A phenylalanine in a loop, neighbouring a helix rich in acidic side chains, was the most distinctive residue of the site studied on the target, cysteine desulfurase from Aerococcus.

The target sequence was: MAFKEKEQLKGSQKTYQVHPNCKAYTLRDYGFTSTKVGNYQIEIPIRPEFQASHYLLLKVQIDKSVDKLQMNVTNKTGLKAVNVYQNSDMADLAKRLEEILADLVENQVLAINED

The binder was a nanobody with the starting sequence: AVQLQASGGGFVQPGGSLRLSCAASGFTFSTYPMGWFRQAPGKEREFVSAIGTSGGYKYYADSVKGRFTISRDNSKNTVYLQMNSLRAEDTATYYCARNKGRNIFALLGGEEDLVWGQGTQVTVSS

Predicted starting complex, target first:
Amino acid sequence: MAFKEKEQLKGSQKTYQVHPNCKAYTLRDYGFTSTKVGNYQIEIPIRPEFQASHYLLLKVQIDKSVDKLQMNVTNKTGLKAVNVYQNSDMADLAKRLEEILADLVENQVLAINED
Amino acid sequence: AVQLQASGGGFVQPGGSLRLSCAASGFTFSTYPMGWFRQAPGKEREFVSAIGTSGGYKYYADSVKGRFTISRDNSKNTVYLQMNSLRAEDTATYYCARNKGRNIFALLGGEEDLVWGQGTQVTVSS
């Protein structure tokens, strides 16, 4: 998976980019950790309720220059990509994912690209 | 040692209000999101509300949205829960918690990832 200036999750109509005000300290304060090669990553469980045993993961990686990103939603092992918008049986997970993305925007990690 | 001391509980009639406080010590309070949870007897502990490190982002369980307001004062190492329009189903022991990480949704993880305070009892009854 390659880093991109703009990223869109499978099934979503929204496109995201790294927030213009995002710095390395912004990422560390939010909860990102460094990878071996100096990039930043976070894995955020998409849980419909507290301690839910069945959940998905939102994976966000941002390059070492804090400029480009990659995102995907996976199963909890991280090995299988999931389109959370594919059917109505996942509506609660999709709602939670939208809330997580809004929190990332509010904390100046991501910005929505309206185009 | 990390300590979280919740207070402000009590008995109140339906429709009443209470303000809970949680005093924190033993860690750098301003760098962690904080949350409120509650547990009624015989039930699982449930999420109530969470607040980001600066207090700019706030999140609420659907059951309390519009009635409860979370806030924090980083200069006093304290998180608050203003509870309005209380109902009988709000009766529970209320706990504040610090999560392991700094993103607000880590508070939905597991109990092993959270540091729990002592609870304060809220009883809503006529």
């Amino acid at each position: 998976m390659a880093f991109k200036e703009k990223e869109q999750l499978k099934g979503s109509q929204k496109t995201y980019q790294v927030h213009p005000n995002c710095k390395a300290y912004t990422l560390r304060d939010y909860g990102f950790t460094s990878t071996k090669v100096g990039n930043y990553q976070i894995e955020i469980p998409i849980r419909p309720e507290f301690q839910a045993s069945h959940y998905l993961l939102l994976k966000v990686q941002i390059d070492k220059s804090v400029d480009k990103l990659q995102m995907n939603v996976t199963n909890k092992t991280g090995l299988k990509a999931v389109n959370v918008y594919q059917n109505s049986d996942m509506a609660d997970l999709a709602k939670r994912l939208e809330e997580i993305l809004a929190d990332l925007v509010e904390n100046q990690v991501l910005a929505i690209n309206e185009d | 040692a990390v300590q979280l001391q919740a207070s402000g509980g009590g008995f109140v009639q339906p429709g009443g209000s209470l303000r809970l406080s949680c005093a924190a010590s033993g860690f750098t309070f301003s760098t962690y999101p904080m949350g409120w949870f509650r547990q009624a007897p015989g039930k699982e502990r449930e999420f109530v509300s969470a607040i980001g490190t600066s207090g700019g982002y706030k999140y609420y369980a659907d059951s309390v949205k519009g009635r409860f307001t979370i806030s924090r004062d980083n200069s006093k190492n304290t998180v608050y829960l203003q509870m309005n329009s209380l109902r009988a189903e709000d009766t529970a022991t209320y706990y504040c918690a610090r999560n392991k990480g700094r993103n607000i949704f880590a508070l939905l993880g597991g109990e092993e990832d959270l540091v729990w305070g002592q609870g304060t009892q809220v009883t809503v009854s006529s």

Residues were numbered sequentially along each chain, not by an antibody scheme. All structures were computed, and every statement about binding was a prediction from a modelled interface, not a measurement.

At the outset, the target's loop phenylalanine, Phe50, lay against binder framework residues Phe37 and Phe47. The target helix running from Arg96 to Asn107 met Tyr57 and Tyr59 of the binder's CDR2 and Ile104, Phe105 and Leu108 of its CDR3, while binder Arg102 and Asn103 covered target Asp29 and Tyr30. Each step made one edit to the working design, the best binder up to that point.

## Step 1: p.Phe105Tyr

The edit p.Phe105Tyr, in CDR3, was predicted to impair binding and was not kept. The phenylalanine had rested against Arg96, Glu99, Ile100 and Asp103 of the target helix, whereas the variant could not be placed with confidence. The site may have had little room for an added hydroxyl.

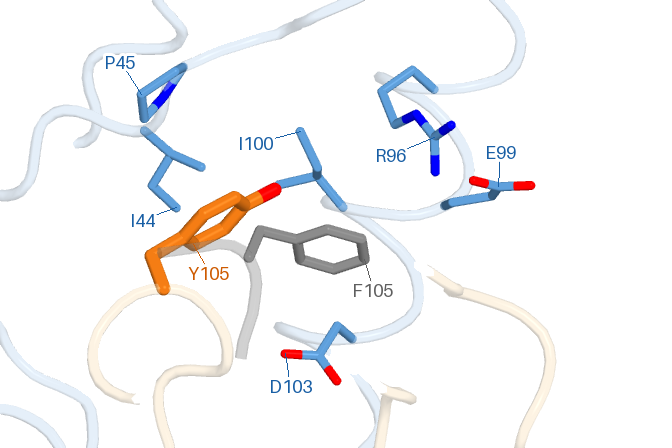
The edit p.Phe105Tyr, with the old side chain in gray, the new one in orange and target residues, including Glu99, Ile100 and Asp103, in blue. The close-ups each come from a single predicted structure, whose polar contacts are dashed; the text follows the consensus of the predictions, so the two can differ.

## Step 2: p.Gly109Tyr

Predicted binding was improved by p.Gly109Tyr, which entered the working design. The CDR3 glycine had only grazed the target, but tyrosine lay against target Pro45, Arg47 and Phe50 and hydrogen-bonded to the Pro45 backbone. Binder Ser54 also gained a hydrogen bond to target Glu106. These gains apparently outweighed the losses, which included the contact of binder Phe37 with target Phe50 and a backbone hydrogen bond between binder Leu108 and target Gln51.

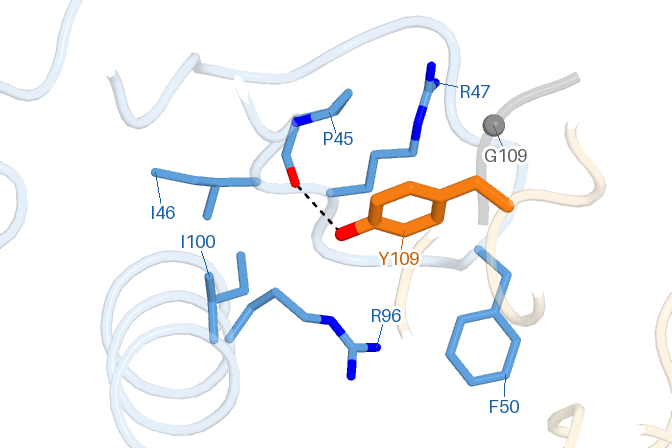
The edit p.Gly109Tyr beside target Pro45, Arg47 and Phe50.

## Step 3: p.Phe105Val

With p.Phe105Val, the nanobody was expected to be a much weaker binder than the working design. The ring's contacts with target Glu99, Ile100 and Asp103 gave way to no reliable binding arrangement. Valine is hydrophobic too, but was probably too short to cover that stretch of helix.

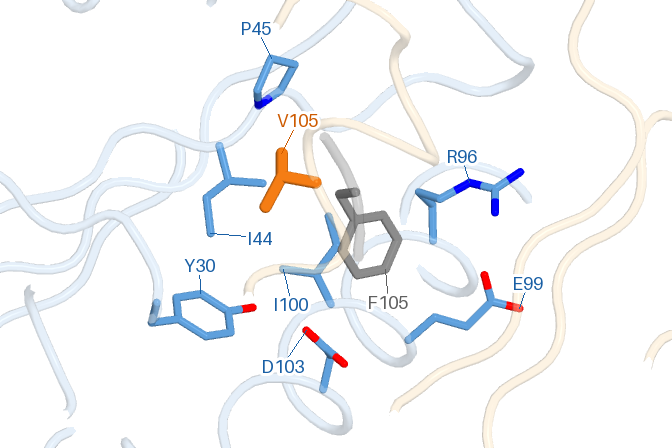
The edit p.Phe105Val with target Glu99, Ile100 and Asp103.

## Step 4: p.Tyr57Ile

The CDR2 edit p.Tyr57Ile was predicted to destabilize the complex and was set aside. Tyrosine had touched target Ala102 and Glu106. The variant docked differently, with isoleucine against target Asp29, Tyr30 and Asn107 and its backbone hydrogen-bonded to Asp29. Because the whole binder had moved, no single contact accounted for the outcome.

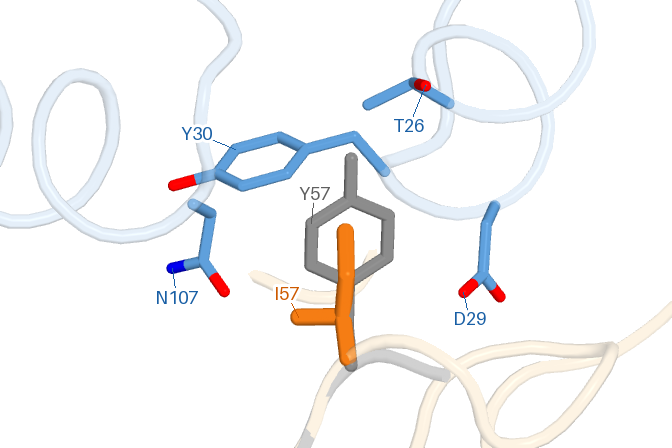
The edit p.Tyr57Ile near target Asp29, Tyr30 and Asn107, with the old binder laid onto the new pose.

## Step 5: p.Phe105Lys

Predicted binding was sharply reduced by p.Phe105Lys. Phenylalanine had contacted target Glu99, Ile100 and Asp103, and the lysine variant had no dependable placement. Although two acidic neighbours might seem to invite a positive charge, the result suggested that this site favored a broad nonpolar surface.

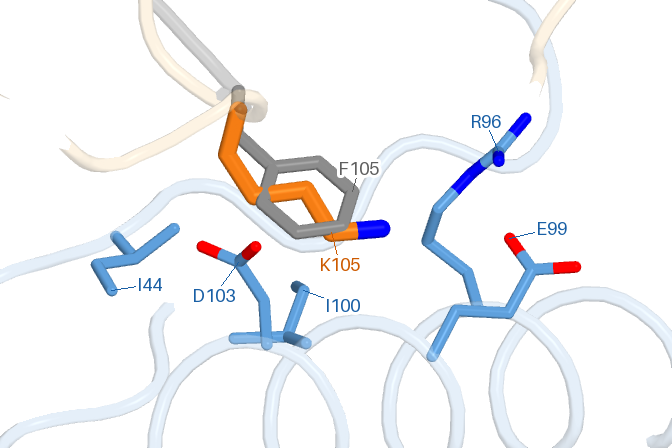
The edit p.Phe105Lys near target Glu99, Ile100 and Asp103, with the variant laid onto the earlier design's pose.

## Step 6: p.Thr53Leu

The edit p.Thr53Leu, in CDR2, was predicted to stabilize the complex greatly and was carried forward. Threonine had scarcely reached target Glu106, whereas leucine settled against it, plausibly because a longer nonpolar side chain could meet the glutamate's methylene groups. Binder Ser54 added a backbone hydrogen bond to the same glutamate. A like-charge approach between binder Asp62 and target Glu49, which had arisen in step 2, also disappeared.

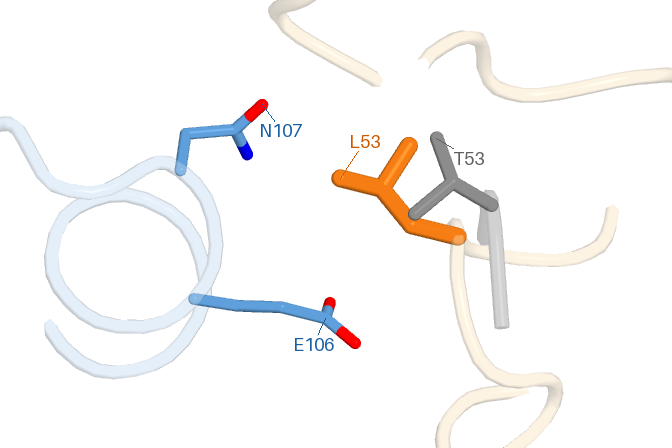
The edit p.Thr53Leu beside target Glu106 and Asn107.

## Step 7: p.Gly101His

By the model, p.Gly101His made the nanobody more likely to bind, and it joined the working design. This CDR3 glycine had made only glancing contact with target Asp29, but histidine spread over Asp29, Tyr30 and Gly31. Binder Ile104 also gained packing and a backbone hydrogen bond with target Asp103. The ring seemed to fill vacant space and may have helped to seat the loop.

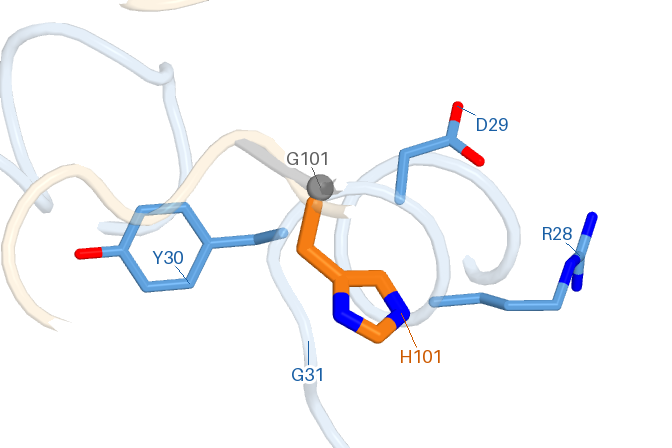
The edit p.Gly101His with target Asp29, Tyr30 and Gly31.

## Step 8: p.Leu108Tyr

The CDR3 edit p.Leu108Tyr was predicted to impair binding, so leucine stayed. Both side chains touched target Phe50, and tyrosine added a hydrogen bond to its backbone. However, binder Tyr109 lost its own contact with Phe50, suggesting that the adjacent tyrosines competed for one surface.

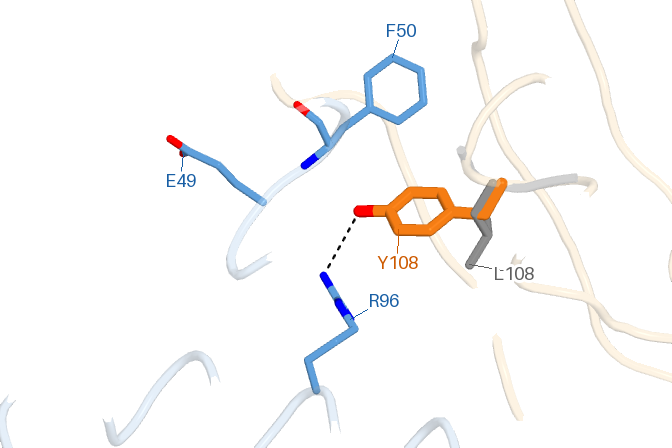
The edit p.Leu108Tyr near target Glu49, Phe50 and Arg96.

## Step 9: p.Tyr59Val

A weaker binder was expected from p.Tyr59Val, in CDR2, and it was not retained. Tyrosine had spanned target Phe50 and Glu99, while valine reached only Phe50. Other contacts shifted too: binder Arg102 left target Tyr30, and binder Ile104 lost its backbone hydrogen bond to target Asp103. The cost may have lain in these indirect changes.

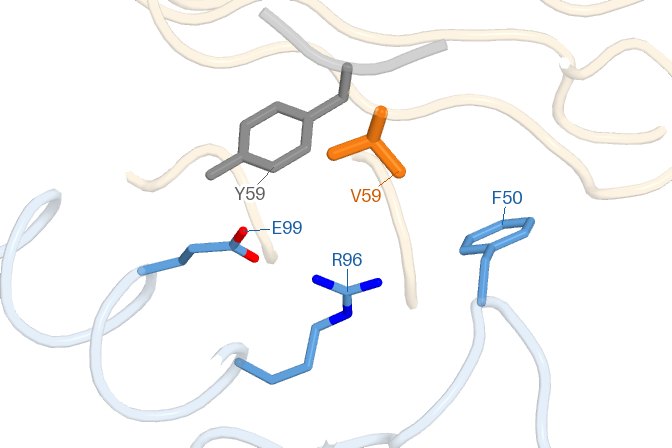
The edit p.Tyr59Val with target Phe50, Arg96 and Glu99.

## Step 10: p.Tyr57Trp

Predicted binding was essentially unchanged by p.Tyr57Trp, and the working design kept its tyrosine. Tryptophan preserved the contact with target Ala102 and added a hydrogen bond to target Glu106, without evident benefit. Taken with step 4, this suggested that the position accepted either aromatic ring more readily than a branched aliphatic side chain.

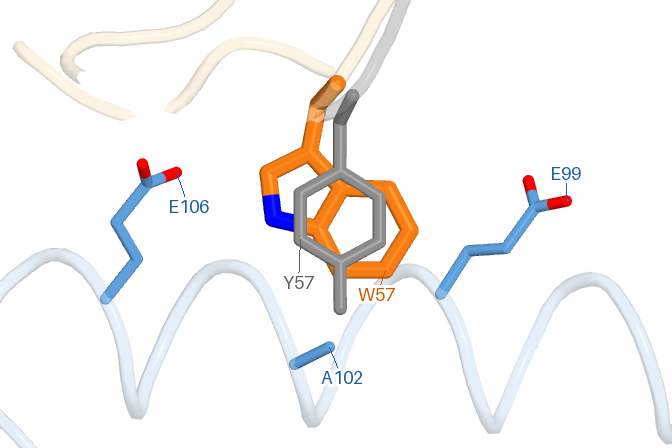
The edit p.Tyr57Trp beside target Glu99, Ala102 and Glu106.

## Step 11: p.Ile104Asn

The CDR3 edit p.Ile104Asn was predicted to destabilize the complex severely. Isoleucine had leaned on target Asp103 and hydrogen-bonded to it through the backbone, but the variant yielded no trustworthy pose. Since asparagine offers the same backbone, the isoleucine's shape and nonpolar character probably helped to position the loop.

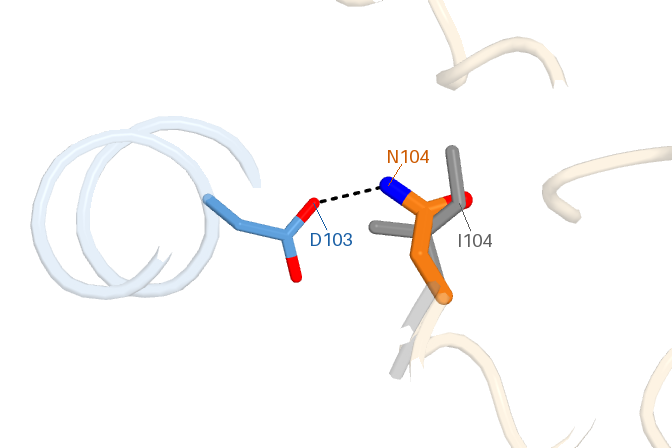
The edit p.Ile104Asn next to target Asp103.

## Step 12: p.Tyr109Trp

With p.Tyr109Trp, the nanobody was far less likely to bind, by the model. Tryptophan kept the contacts with target Pro45, Arg47 and Phe50, including the Pro45 hydrogen bond, and also reached Arg96. Yet its backbone no longer bonded to target Gln51, and binder Tyr59, Ile104 and Phe105 each lost an interaction. The larger ring may have nudged the rest of the interface out of position.

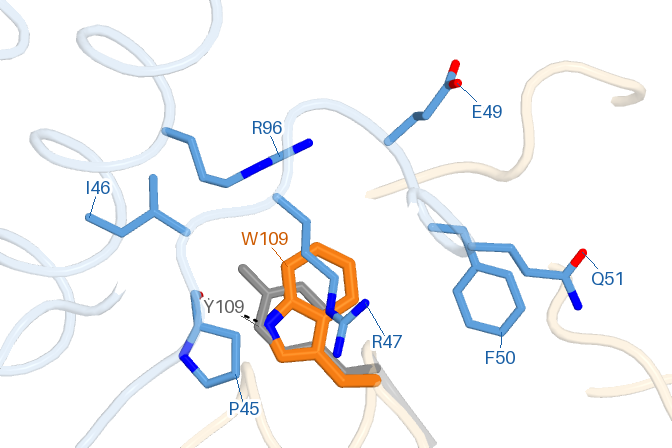
The edit p.Tyr109Trp among target Pro45, Arg47, Phe50, Gln51 and Arg96.

## Step 13: p.Phe105His

The edit p.Phe105His was predicted to impair binding greatly. In place of the phenylalanine's contacts with target Arg96, Glu99, Ile100 and Asp103, histidine met target Tyr30 and Ile44 and hydrogen-bonded to Tyr30. Binder Tyr109 also lost its bond to target Pro45. The smaller, more polar ring had found other partners, which apparently could not compensate for leaving the acidic helix.

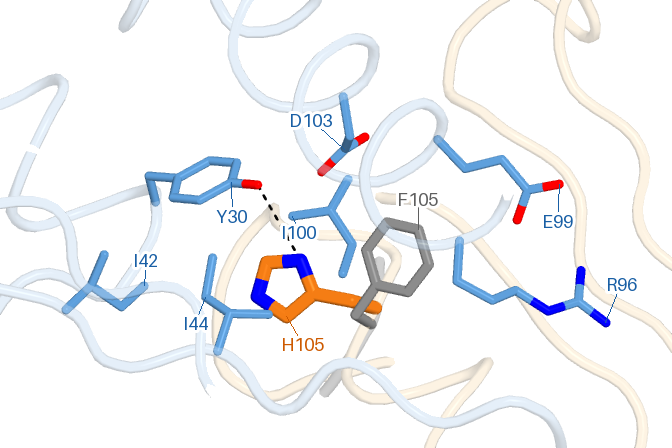
The edit p.Phe105His with target Tyr30, Ile44, Ile100 and Asp103.

## Step 14: p.Tyr109Ala

Predicted binding was greatly reduced by p.Tyr109Ala. Alanine held no consistent contact where tyrosine had engaged target Pro45, Arg47, Phe50 and Gln51, and binder Ile104 came away from target Asp103. New contacts from binder Tyr57 and Tyr59 to target Glu99 seemed a poor substitute for the missing ring.

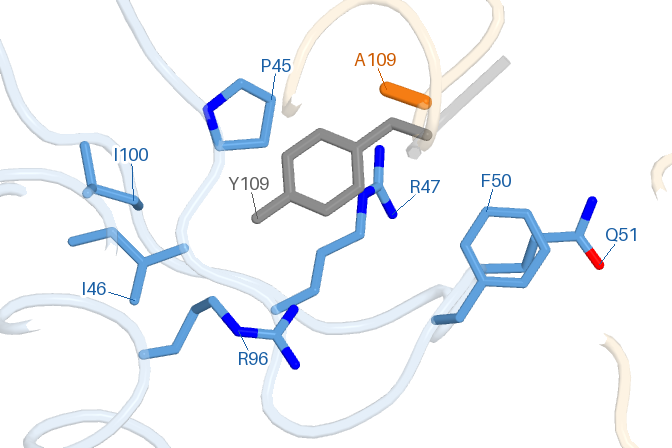
The edit p.Tyr109Ala near target Pro45, Arg47, Phe50 and Gln51.

## Step 15: p.Tyr109Met

The p.Tyr109Met variant was expected to be a far weaker binder. Methionine merely brushed target Arg47, reproducing neither the packing nor the hydrogen bonds of tyrosine, and binder Ile104 again lost target Asp103. Flexible hydrophobic bulk thus appeared unable to replace a flat ring bearing a hydrogen-bond donor.

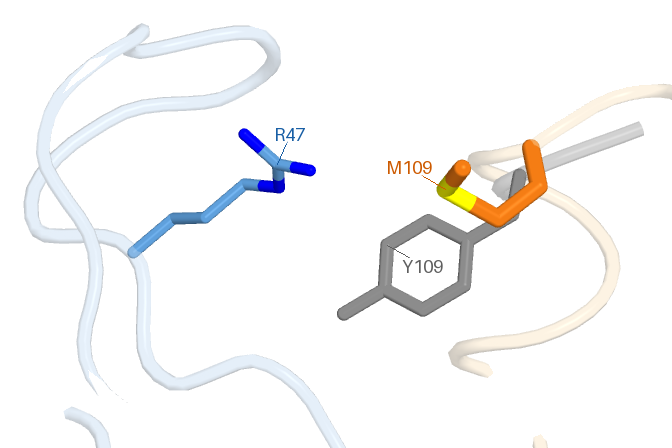
The edit p.Tyr109Met beside target Arg47, with the old binder laid onto the new pose.

## Step 16: p.Ile104Glu

The edit p.Ile104Glu was predicted to destabilize the complex strongly. Glutamate still touched target Asp103, but lacked the isoleucine's backbone hydrogen bond and brought a negative charge close to both Asp103 and Glu106. The salt bridge between binder Arg102 and target Asp29 was also lost. Repulsion probably contributed, although the result with neutral asparagine suggested that removing isoleucine was costly in itself.

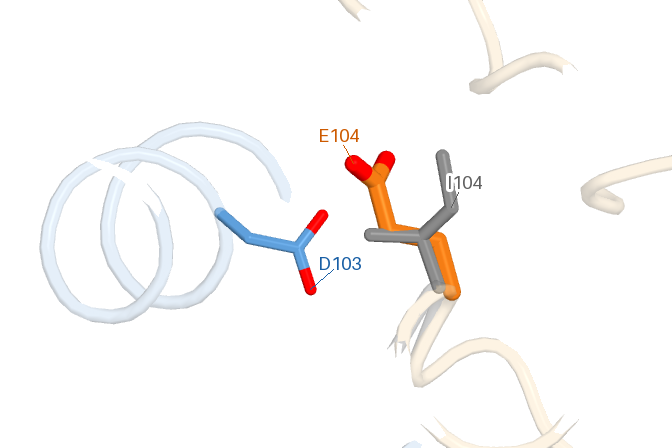
The edit p.Ile104Glu with target Asp103.

## Step 17: p.Phe105Leu

By the model, p.Phe105Leu left the nanobody much less likely to bind. Leucine kept target Ile100 and reached Ile44, but gave up Arg96, Glu99 and Asp103. Further along that helix, binder Leu53 and Ser54 lost their hold on target Glu106. Hydrophobicity alone seemed insufficient without the breadth of the phenyl ring.

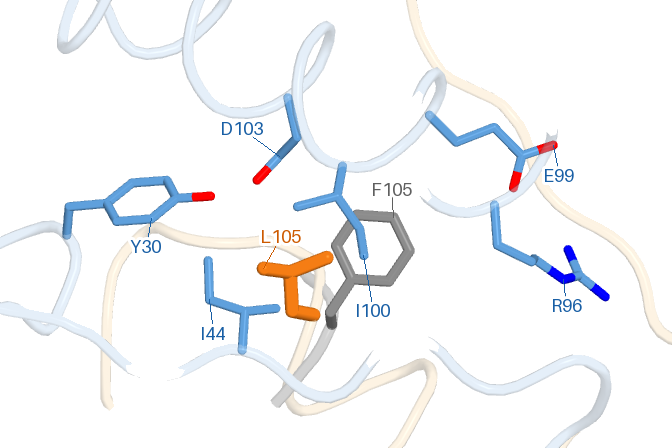
The edit p.Phe105Leu among target Ile44, Arg96, Glu99, Ile100 and Asp103.

## Step 18: p.Tyr59Ala

The edit p.Tyr59Ala left predicted binding about unchanged and was not adopted. Alanine retained target Phe50 and lost Glu99, but binder Tyr57 moved from target Ala102 to Glu99, touching it and forming a hydrogen bond. This may have compensated. The CDR3 contacts lost with valine also survived, so the cost in step 9 was unlikely to reflect ring removal alone.

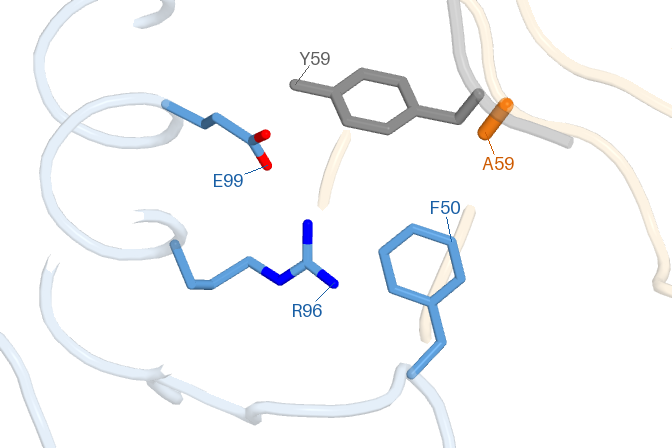
The edit p.Tyr59Ala beside target Phe50, Arg96 and Glu99.

## The resulting design and the needs of the site

The best design overall was that of step 7, combining p.Gly109Tyr, p.Thr53Leu and p.Gly101His. It was expected to be a far stronger binder than the starting nanobody, and its interface was modelled with confidence.

Its sequence was: AVQLQASGGGFVQPGGSLRLSCAASGFTFSTYPMGWFRQAPGKEREFVSAIGLSGGYKYYADSVKGRFTISRDNSKNTVYLQMNSLRAEDTATYYCARNKHRNIFALLYGEEDLVWGQGTQVTVSS

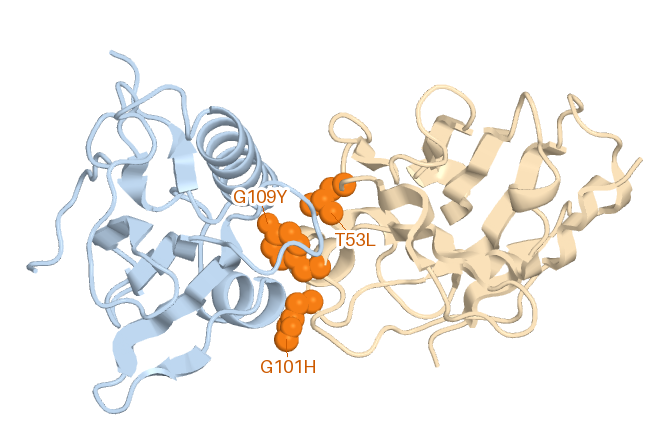
The whole final complex, with the target in pale blue, the binder in pale orange and the side chains that differ from the start as orange spheres.

The predictions favored an interface carried by three closely fitted CDR3 side chains. Binder position 105 called for phenylalanine against target Arg96, Glu99, Ile100 and Asp103, and position 104 for the nonpolar isoleucine beside Asp103. Position 109 called for tyrosine, which covered target Pro45, Arg47 and Phe50 while bonding to the Pro45 backbone.

Around this core, the predictions favored side chains long enough to reach the target: leucine at binder position 53 against target Glu106, and histidine at 101 over target Asp29 to Gly31. An aromatic residue suited binder position 57, while 59 tolerated tyrosine or alanine better than valine. Binder Arg102 and Glu111 formed modelled salt bridges with target Asp29 and Arg47, respectively, although neither was edited.

The predictions argued against smaller, more polar or charged residues at binder position 105, an amide or acid at 104, a second tyrosine at 108, and either shrinking or enlarging the side chain at 109. Overall, they favored adding packing where the binder had scarcely reached the target, and gave little reward for a new hydrogen bond that came at the expense of existing contacts.